# Nanobody variants against a NifU family SUF system FeS assembly protein

Target, from unclassified Candidatus Arthromitus (possibly one domain of the protein): MDLDELYKDTILYYGKNTENKREVEPYDFKKRGVNHSCGDEITISMRVCDGIIDDIAFIGEGCMISMASTSIMIDLVKGKKVEEAKRIIDIFIRMIKREVTEDEINELGDGIVFQNMQNMPARVKCATLAWHTLNEIIQD

Starting nanobody, numbered sequentially along the chain: QVQLQESGGGLVQAGGSLRLSCAASGSSFKLNWIGWYRQAPGKQREFVAISAIRIAIEAGSVKGRFTISRDNAKNTVYLQMNSLEPEDTAVYYCNVLGYLGNYWGQGTQVTVSA

In silico complex, binder last:
């Protein structure tokens, strides 16, 4: 078993998992993100209570990488303070550029499956769509 | 930097059980991938099991007998080994997949007698 096989299996798991594919009701924020290059489309809905992401989910369609990345992101930020979610998004985007420390990448959980994505530049937009979409929601 | 400490190895009769522990220190381990490999005398090191956040994968040769689990609060991963066979005799190594490479423990000996 090598690292590529483990990453592939993890991406397949999250790409097929539908736990996070739903709408949040009531929501405070809802935003659509689109990757025009490959037709990925997601809509994130989110409820914030006392500065904490009380619930977050998405609907939409896209490639396996975008679906997996969205589901992983939601798992990481649900229940976190908005400020911590901003930090996690920053770490993920910097990971794509290889500008993170070992301690920082440890905060990304299963998001580490995307750490070599710059070796596949056509897929970078797929991996980052959800993260940019959430970043737009929480930049106020 | 991550440091790994394996424990729980020992001598057991065939059909018995052992639980291995791997405690991680230094950097936070709770979001890392942690797994187990083993090496029998004269053989290459082979994959046993790995735990990610949402999934665990066990090698086919141990599936159904071995279960990997994790306790993020204690920075510890466990390998529950049931129905042990003499062919499971090996040094068992904990492994953490890091950003810049792999980190390995010193190993713990498991010996299964007929």
């Amino acid at each position: 078993m090598d690292l590529d096989e483990l990453y592939k299996d993890t991406i397949l798991y999250y790409g097929k998992n539908t736990e996070n594919k739903r709408e949040v009701e009531p929501y405070d924020f809802k935003k659509r993100g689109v990757n025009h290059s490959c037709g990925d489309e997601i809509t994130i809905s989110m409820r914030v209570c006392d500065g904490i992401i009380d619930d977050i989910a998405f609907i939409g369609e896209g490639c396996m990488i975008s679906m997996a990345s969205t589901s992983i992101m939601i798992d990481l930020v649900k229940g976190k303070k908005v400020e911590e979610a901003k930090r996690i998004i920053d770490i993920f985007i910097r990971m794509i550029k290889r500008e993170v420390t070992e301690d920082e990448i440890n905060e990304l959980g299963d998001g580490i499956v995307f750490q070599n994505m710059q070796n596949m530049p056509a897929r970078v937009k797929c991996a980052t769509l959800a993260w940019h979409t959430l970043n737009e929601i929480i930049q106020d | 930097q991550v440091q790994l400490q394996e424990s729980g190895g020992g001598l057991v009769q065939a059909g018995g059980s052992l639980r291995l522990s791997c405690a991680a220190s230094g950097s936070s381990f709770k979001l890392n991938w942690i797994g187990w490999y083993r090496q029998a005398p004269g053989k290459q090191r082979e994959f046993v099991a790995i735990s990610a956040i949402r999934i665990a994968i066990e090698a086919g040769s141990v599936k159904g007998r071995f279960t990997i689990s994790r306790d993020n609060a204690k920075n510890t991963v466990y390998l529950q080994m049931n129905s042990l066979e003499p062919e499971d005799t090996a040094v068992y190594y904990c492994n953490v997949l890091g950003y810049l490479g792999n980190y390995w423990g010193q190993g713990t000996q498991v010996t299964v007698s007929a």

All structures and binding outcomes here are computed predictions, and none has been measured.

## Trp33Phe

Trp33Phe in CDR1 ranked lower than the starting design and was dropped. The tryptophan had rested against the target's Leu6, Tyr7, Thr10, Ile112 and Val113 while hydrogen bonding to Asp110. Phenylalanine is smaller and lacks the indole NH, but the variant gave no reliable pose from which to judge either loss.

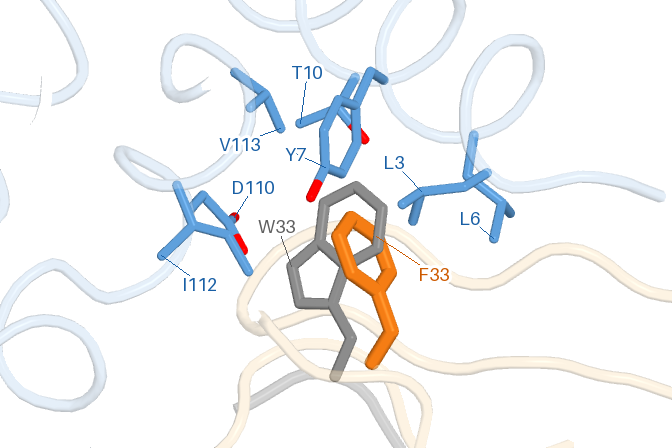
Trp33Phe near target Leu6, Tyr7, Asp110 and Ile112, with the old side chain gray, the new one orange and target residues blue. Dashes in these pictures mark polar contacts in a single prediction; only those that persist from model to model count as bonds in the text.

## Tyr103Asn

Tyr103Asn in CDR3 ranked higher and became the working design. The tyrosine had only grazed the target's Glu102, and asparagine made no stable contact. The pose shifted: binder Trp33 settled against target Asp110, binder Arg54 hydrogen bonded to target Tyr13, and binder Ile55 reached target Asp9. Meanwhile, the binder's Leu31 and Tyr99 lost packing against target Asn106 and Ile105, respectively. The benefit may have come from this repositioning.

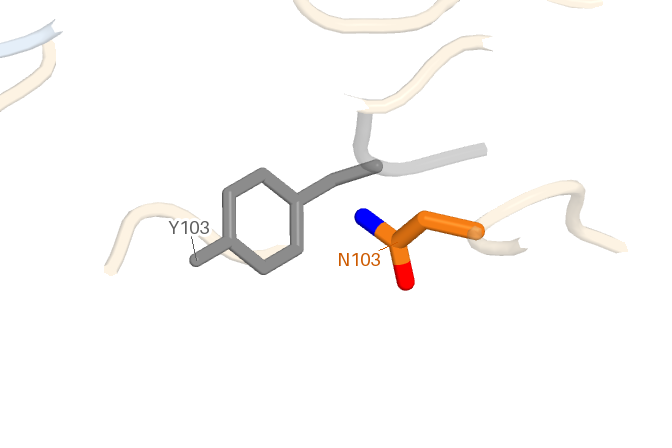
Tyr103Asn, with the old binder laid onto the new pose and no target residue close enough to be drawn.

## Trp33Phe with Asn103 in place

On this background, Trp33Phe ranked far lower and was discarded. Tryptophan had bridged the target's Leu6 and Tyr7 to Ile112 and Val113, while both touching and hydrogen bonding to Asp110. Phenylalanine again left the pose uncertain, suggesting that the indole helped anchor the nanobody.

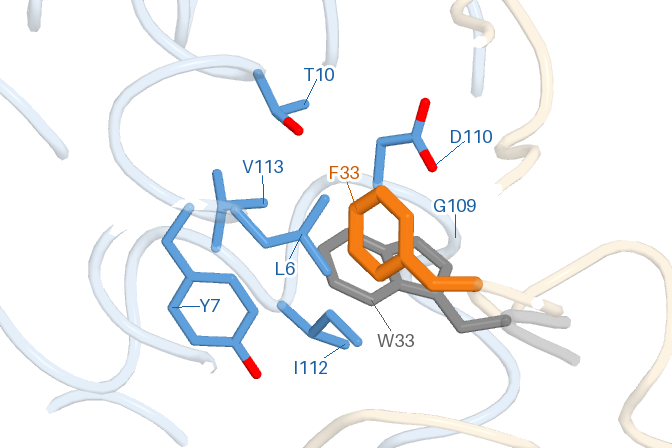
Trp33Phe with target Leu6, Tyr7, Asp110, Ile112 and Val113.

## Tyr99Arg

Tyr99Arg in CDR3 left predicted affinity about the same and was not kept. A hydrogen bond to the target's Asp103 gave way to a backbone hydrogen bond with Glu102. Despite these acidic neighbours, the arginine formed no salt bridge.

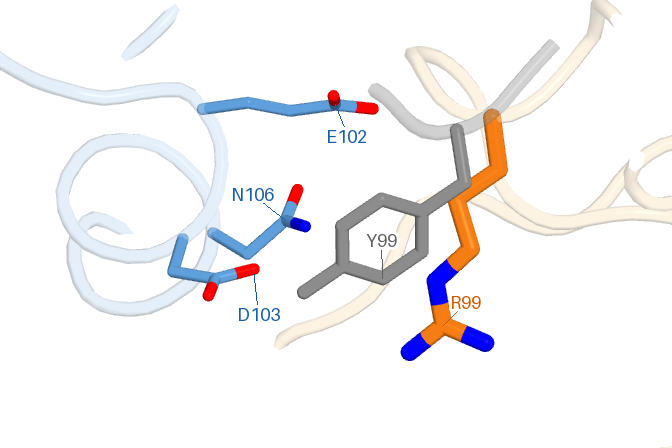
Tyr99Arg beside target Glu102, Asp103 and Asn106.

## Tyr99Leu

Tyr99Leu was predicted to be harmless, and the working design kept its tyrosine. Leucine lost the hydrogen bond to target Asp103 and found no lasting contact in its place, so that bond probably contributed little.

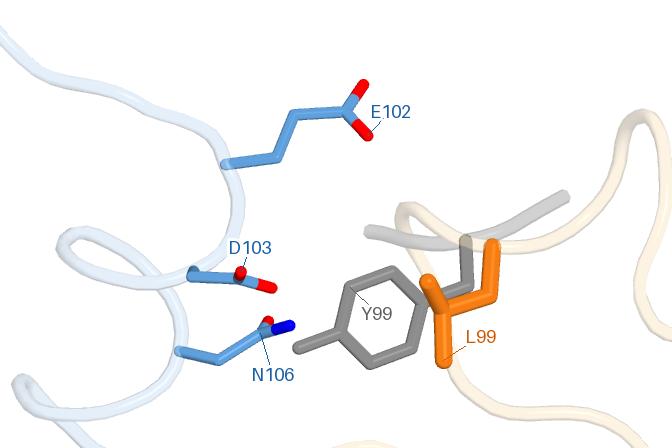
Tyr99Leu beside target Glu102, Asp103 and Asn106.

## Ile57Phe

Predicted affinity was far higher with Ile57Phe in CDR2, which was carried forward. Isoleucine had touched the target's Leu6, whereas phenylalanine lay against both Leu6 and Asp9, roughly a helical turn apart. The broad ring probably covered this helix face better. The gain came even though binder Trp33 lost packing against target Leu6 and Asp110, and binder Arg54 lost its hydrogen bond to target Tyr13.

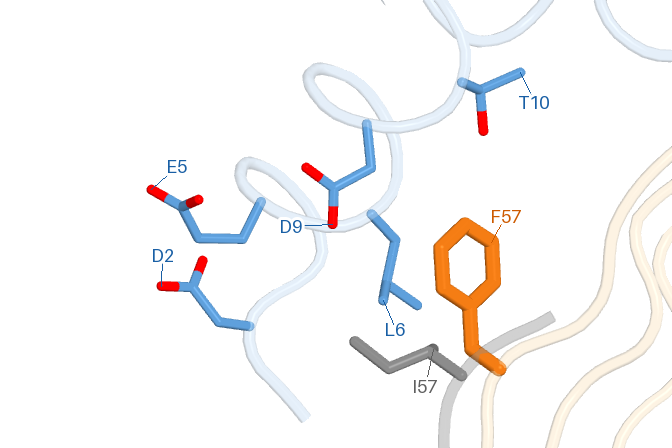
Ile57Phe with target Glu5, Leu6, Asp9 and Thr10.

## Phe57Val

Phe57Val ranked far lower, so phenylalanine stayed. Valine touched the target's Leu6 but no longer reached Asp9. The binder's Trp33 and Arg54 recovered the contacts they had just lost, without rescuing the variant. Both branched aliphatic residues thus fared worse than the ring, which suggests that reach along the helix mattered more than those recovered contacts.

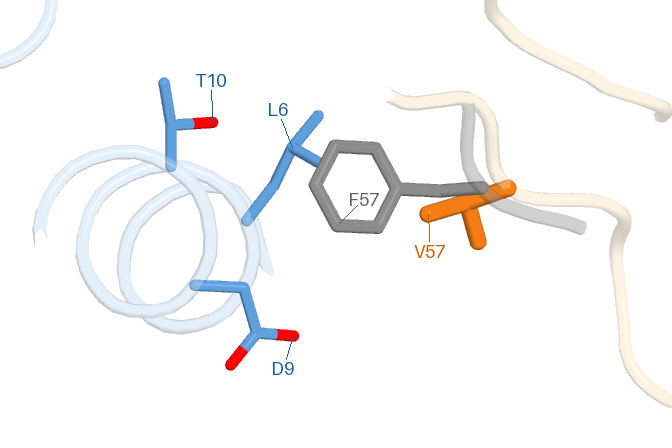
Phe57Val with target Leu6, Asp9 and Thr10.

## Trp33Phe with Phe57 in place

Alongside Phe57, Trp33Phe was predicted to be very harmful and was rejected. Phenylalanine kept the contacts with target Tyr7, Ile112 and Val113 and added Leu6 and Thr10, but could not hydrogen bond to Asp110. The pose shifted, and binder Arg54 lost its backbone hydrogen bond to that same aspartate. New packing by the binder's Ile50, Phe57 and Tyr99 did not compensate. The site appeared to need the indole's hydrogen bond donor as well as an aromatic surface.

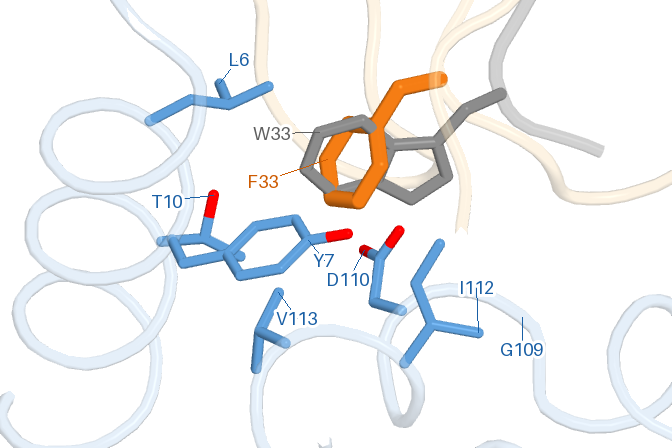
Trp33Phe among target Leu6, Tyr7, Thr10, Asp110, Ile112 and Val113.

## Ser28Asn/Arg54Lys/Ile55Met/Leu100Val

Ser28Asn/Arg54Lys/Ile55Met/Leu100Val ranked lower and was set aside. In CDR2, Lys54 still lay against the target's Tyr13 and Tyr14 and kept the backbone bond to Asp110, but lacked arginine's salt bridges to Glu19 and Asp75. Met55 kept target Thr10 and traded Tyr13 for Asp9, which binder Phe57 stopped touching. Binder positions 28 and 100 were marginal to the interface before and after. The disturbed CDR2 contacts were a plausible cause, though no change was tested alone.

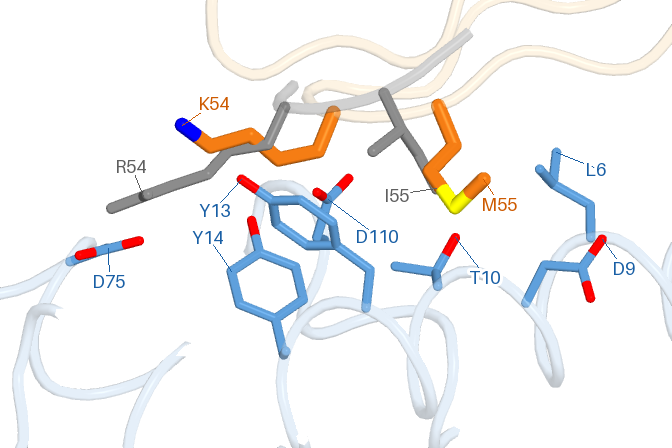
Arg54Lys and Ile55Met with target Asp9, Thr10, Tyr13, Tyr14, Asp75 and Asp110.

## Phe29Ile/Asn32Arg/Ile55Leu/Asn103Tyr

Predicted affinity rose with Phe29Ile/Asn32Arg/Ile55Leu/Asn103Tyr, and this variant became the working design. In CDR1, position 29 made no stable contact with either side chain. Asn32 had hydrogen bonded to the backbone of target Asn106, while the longer Arg32 both bonded to that residue and lay against it. Leu55 preserved the packing on target Thr10 and Tyr13.

The restored Tyr103 now touched and hydrogen bonded to target Glu102. Binder Tyr99 gained a backbone bond to Glu102 and contact with target Ile105, and binder Trp33 regained target Leu6. A closer fit along the target helix from Glu102 to Asn106 may explain the gain, but no single change could be credited.

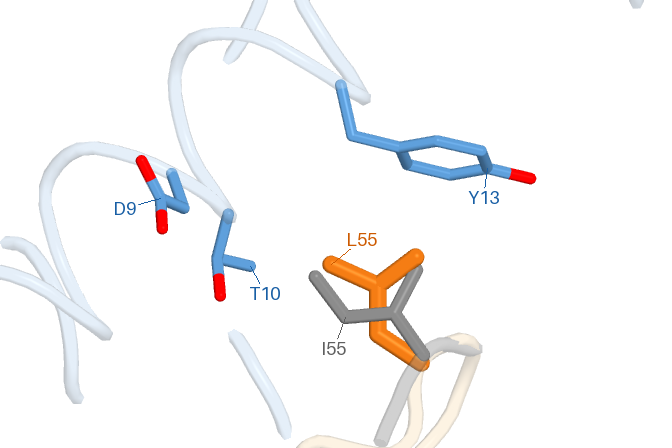
Ile55Leu beside target Asp9, Thr10 and Tyr13.

## Leu100His

Leu100His in CDR3 ranked about the same and was not adopted. Both residues made a backbone hydrogen bond with the target's Glu102, an interaction that apparently asked little of the side chain.

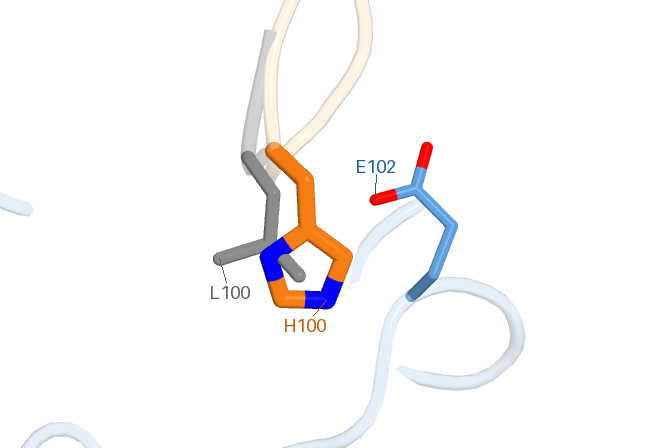
Leu100His next to target Glu102.

## Tyr103Met

Tyr103Met was predicted to be harmless but brought no gain, so tyrosine remained. Methionine gave up both the hydrogen bond and the packing with target Glu102, while binder Tyr99 picked up target Gln115. Tyr103's contacts therefore looked dispensable, and its return was unlikely to explain the earlier improvement by itself.

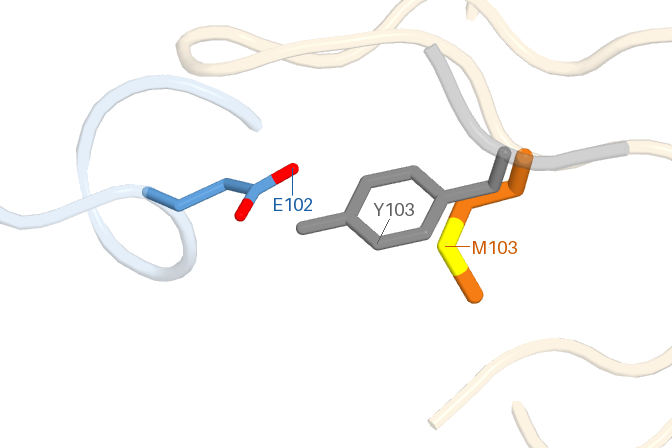
Tyr103Met next to target Glu102.

## Leu31Phe/Ile50Val/Arg54Lys/Leu97Thr

Predicted affinity was far lower for Leu31Phe/Ile50Val/Arg54Lys/Leu97Thr, which was discarded. Phe31 replaced leucine's packing on target Glu107 and Gly109 with a hydrogen bond between its backbone and that of Gly109. In CDR3, the smaller, polar Thr97 only brushed the target's Leu3 and Tyr7, where leucine had fitted closely. Val50, like isoleucine, scarcely reached target Leu6. Binder Tyr99 exchanged packing on target Glu102 for Gln115.

This time Lys54 retained all of arginine's contacts, including the salt bridges to target Glu19 and Asp75. Lost packing at binder positions 31 and 97 was thus the likelier explanation, although the changes were not separated.

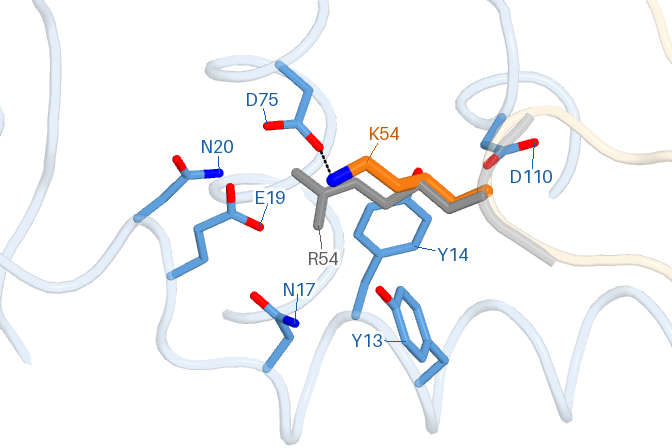
Arg54Lys with target Tyr13, Tyr14, Glu19, Asp75 and Asp110.

## Leu31Ala

Leu31Ala in CDR1 was predicted to be harmful and was not kept. Leucine had covered the target's Glu107 and Gly109, whereas alanine only skimmed Asn106 and Gly109. Glycine leaves the backbone exposed, and a methyl group was probably too short to cover that surface.

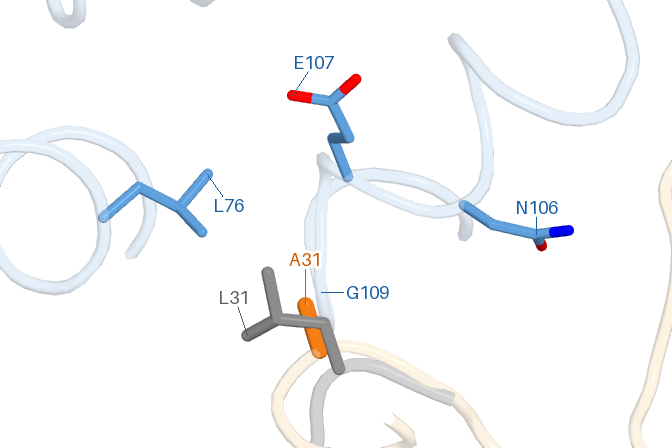
Leu31Ala near target Leu76, Asn106, Glu107 and Gly109.

## Leu31Asn/Trp33Phe/Ala52Ser/Ile53Val

Leu31Asn/Trp33Phe/Ala52Ser/Ile53Val ranked far lower, leaving the working design unchanged. Asn31 kept target Gly109 and bonded to the backbone of Asn106, but lost Glu107. Phe33 lost the target's Leu3 and Tyr7 along with the hydrogen bond to Asp110. Val53 preserved isoleucine's contacts with target Gly109 and Asp110.

Ser52 hydrogen bonded to target Asp110, which alanine had hardly reached, and binder Arg32 gained a salt bridge to target Glu102. These additions did not offset the losses. Given its results alone, Trp33Phe was the leading suspect, though the other changes may have contributed.

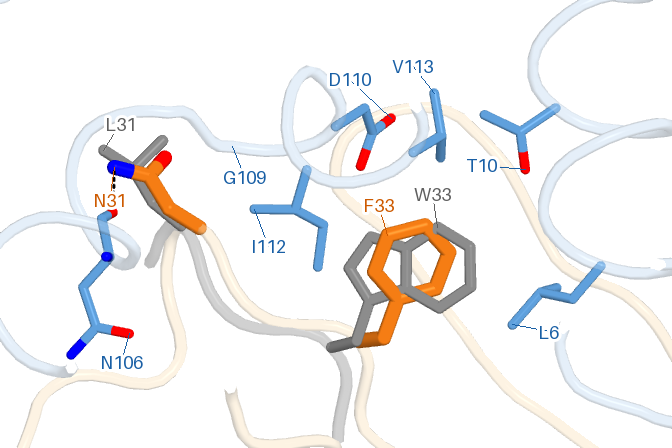
Trp33Phe and Leu31Asn with target Leu6, Asn106, Gly109, Asp110, Ile112 and Val113.

## Ile53Asp

Ile53Asp in CDR2 ranked lower and was dropped. The backbone hydrogen bond to target Asp110 survived, but the packing on Gly109 and Asp110 disappeared. The new carboxylate also sat close to that of Asp110, so repulsion probably added to the cost. A new contact between binder Leu31 and target Leu76 did not make up for it.

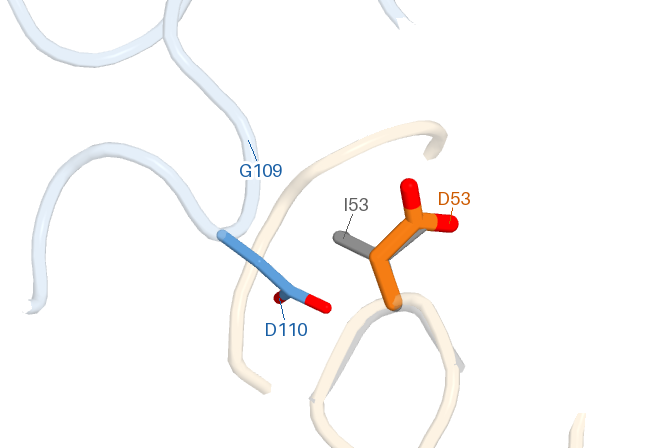
Ile53Asp beside target Gly109 and Asp110.

## The resulting design

The best design was the working design established by Phe29Ile/Asn32Arg/Ile55Leu/Asn103Tyr. It ranked far higher than the start and had a confidently predicted interface. Its net changes were Phe29Ile/Asn32Arg/Ile55Leu/Ile57Phe, since position 103 had returned to tyrosine.

Final sequence: QVQLQESGGGLVQAGGSLRLSCAASGSSIKLRWIGWYRQAPGKQREFVAISAIRLAFEAGSVKGRFTISRDNAKNTVYLQMNSLEPEDTAVYYCNVLGYLGNYWGQGTQVTVSA

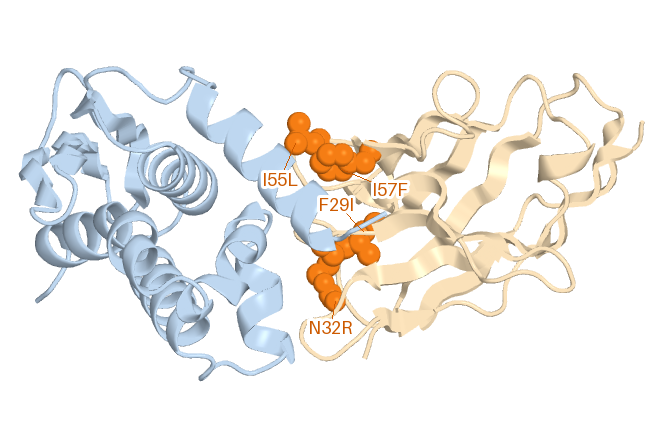
The whole final complex, with the target pale blue, the binder pale orange and the side chains that differ from the start as orange spheres.

## What this target wants from a binder

The predictions favored tryptophan at binder position 33, spanning the target's Leu3, Leu6, Tyr7, Ile112 and Val113 while donating a hydrogen bond to Asp110. They also favored a broad ring at position 57, where phenylalanine covered target Leu6 and Asp9. Around the target's Gly109, they preferred nonpolar side chains with enough reach, namely leucine at binder position 31 and isoleucine at 53.

Support was less direct for the binder's Arg54 (against target Tyr13, Tyr14, Glu19 and Asp75), Leu55 (against Thr10 and Tyr13), Leu97 (against Leu3 and Tyr7) and Arg32 (against Asn106), because these positions changed only in combinations. Binder positions 99, 100 and 103 tolerated quite different side chains, although the effect at 103 depended on the background and the substitution.

The predictions argued against phenylalanine at binder position 33, small side chains at 31 or 57, and a negative charge at 53 beside the target's Asp110. Extra contacts elsewhere did not rescue variants that gave up the indole at 33 or the ring at 57.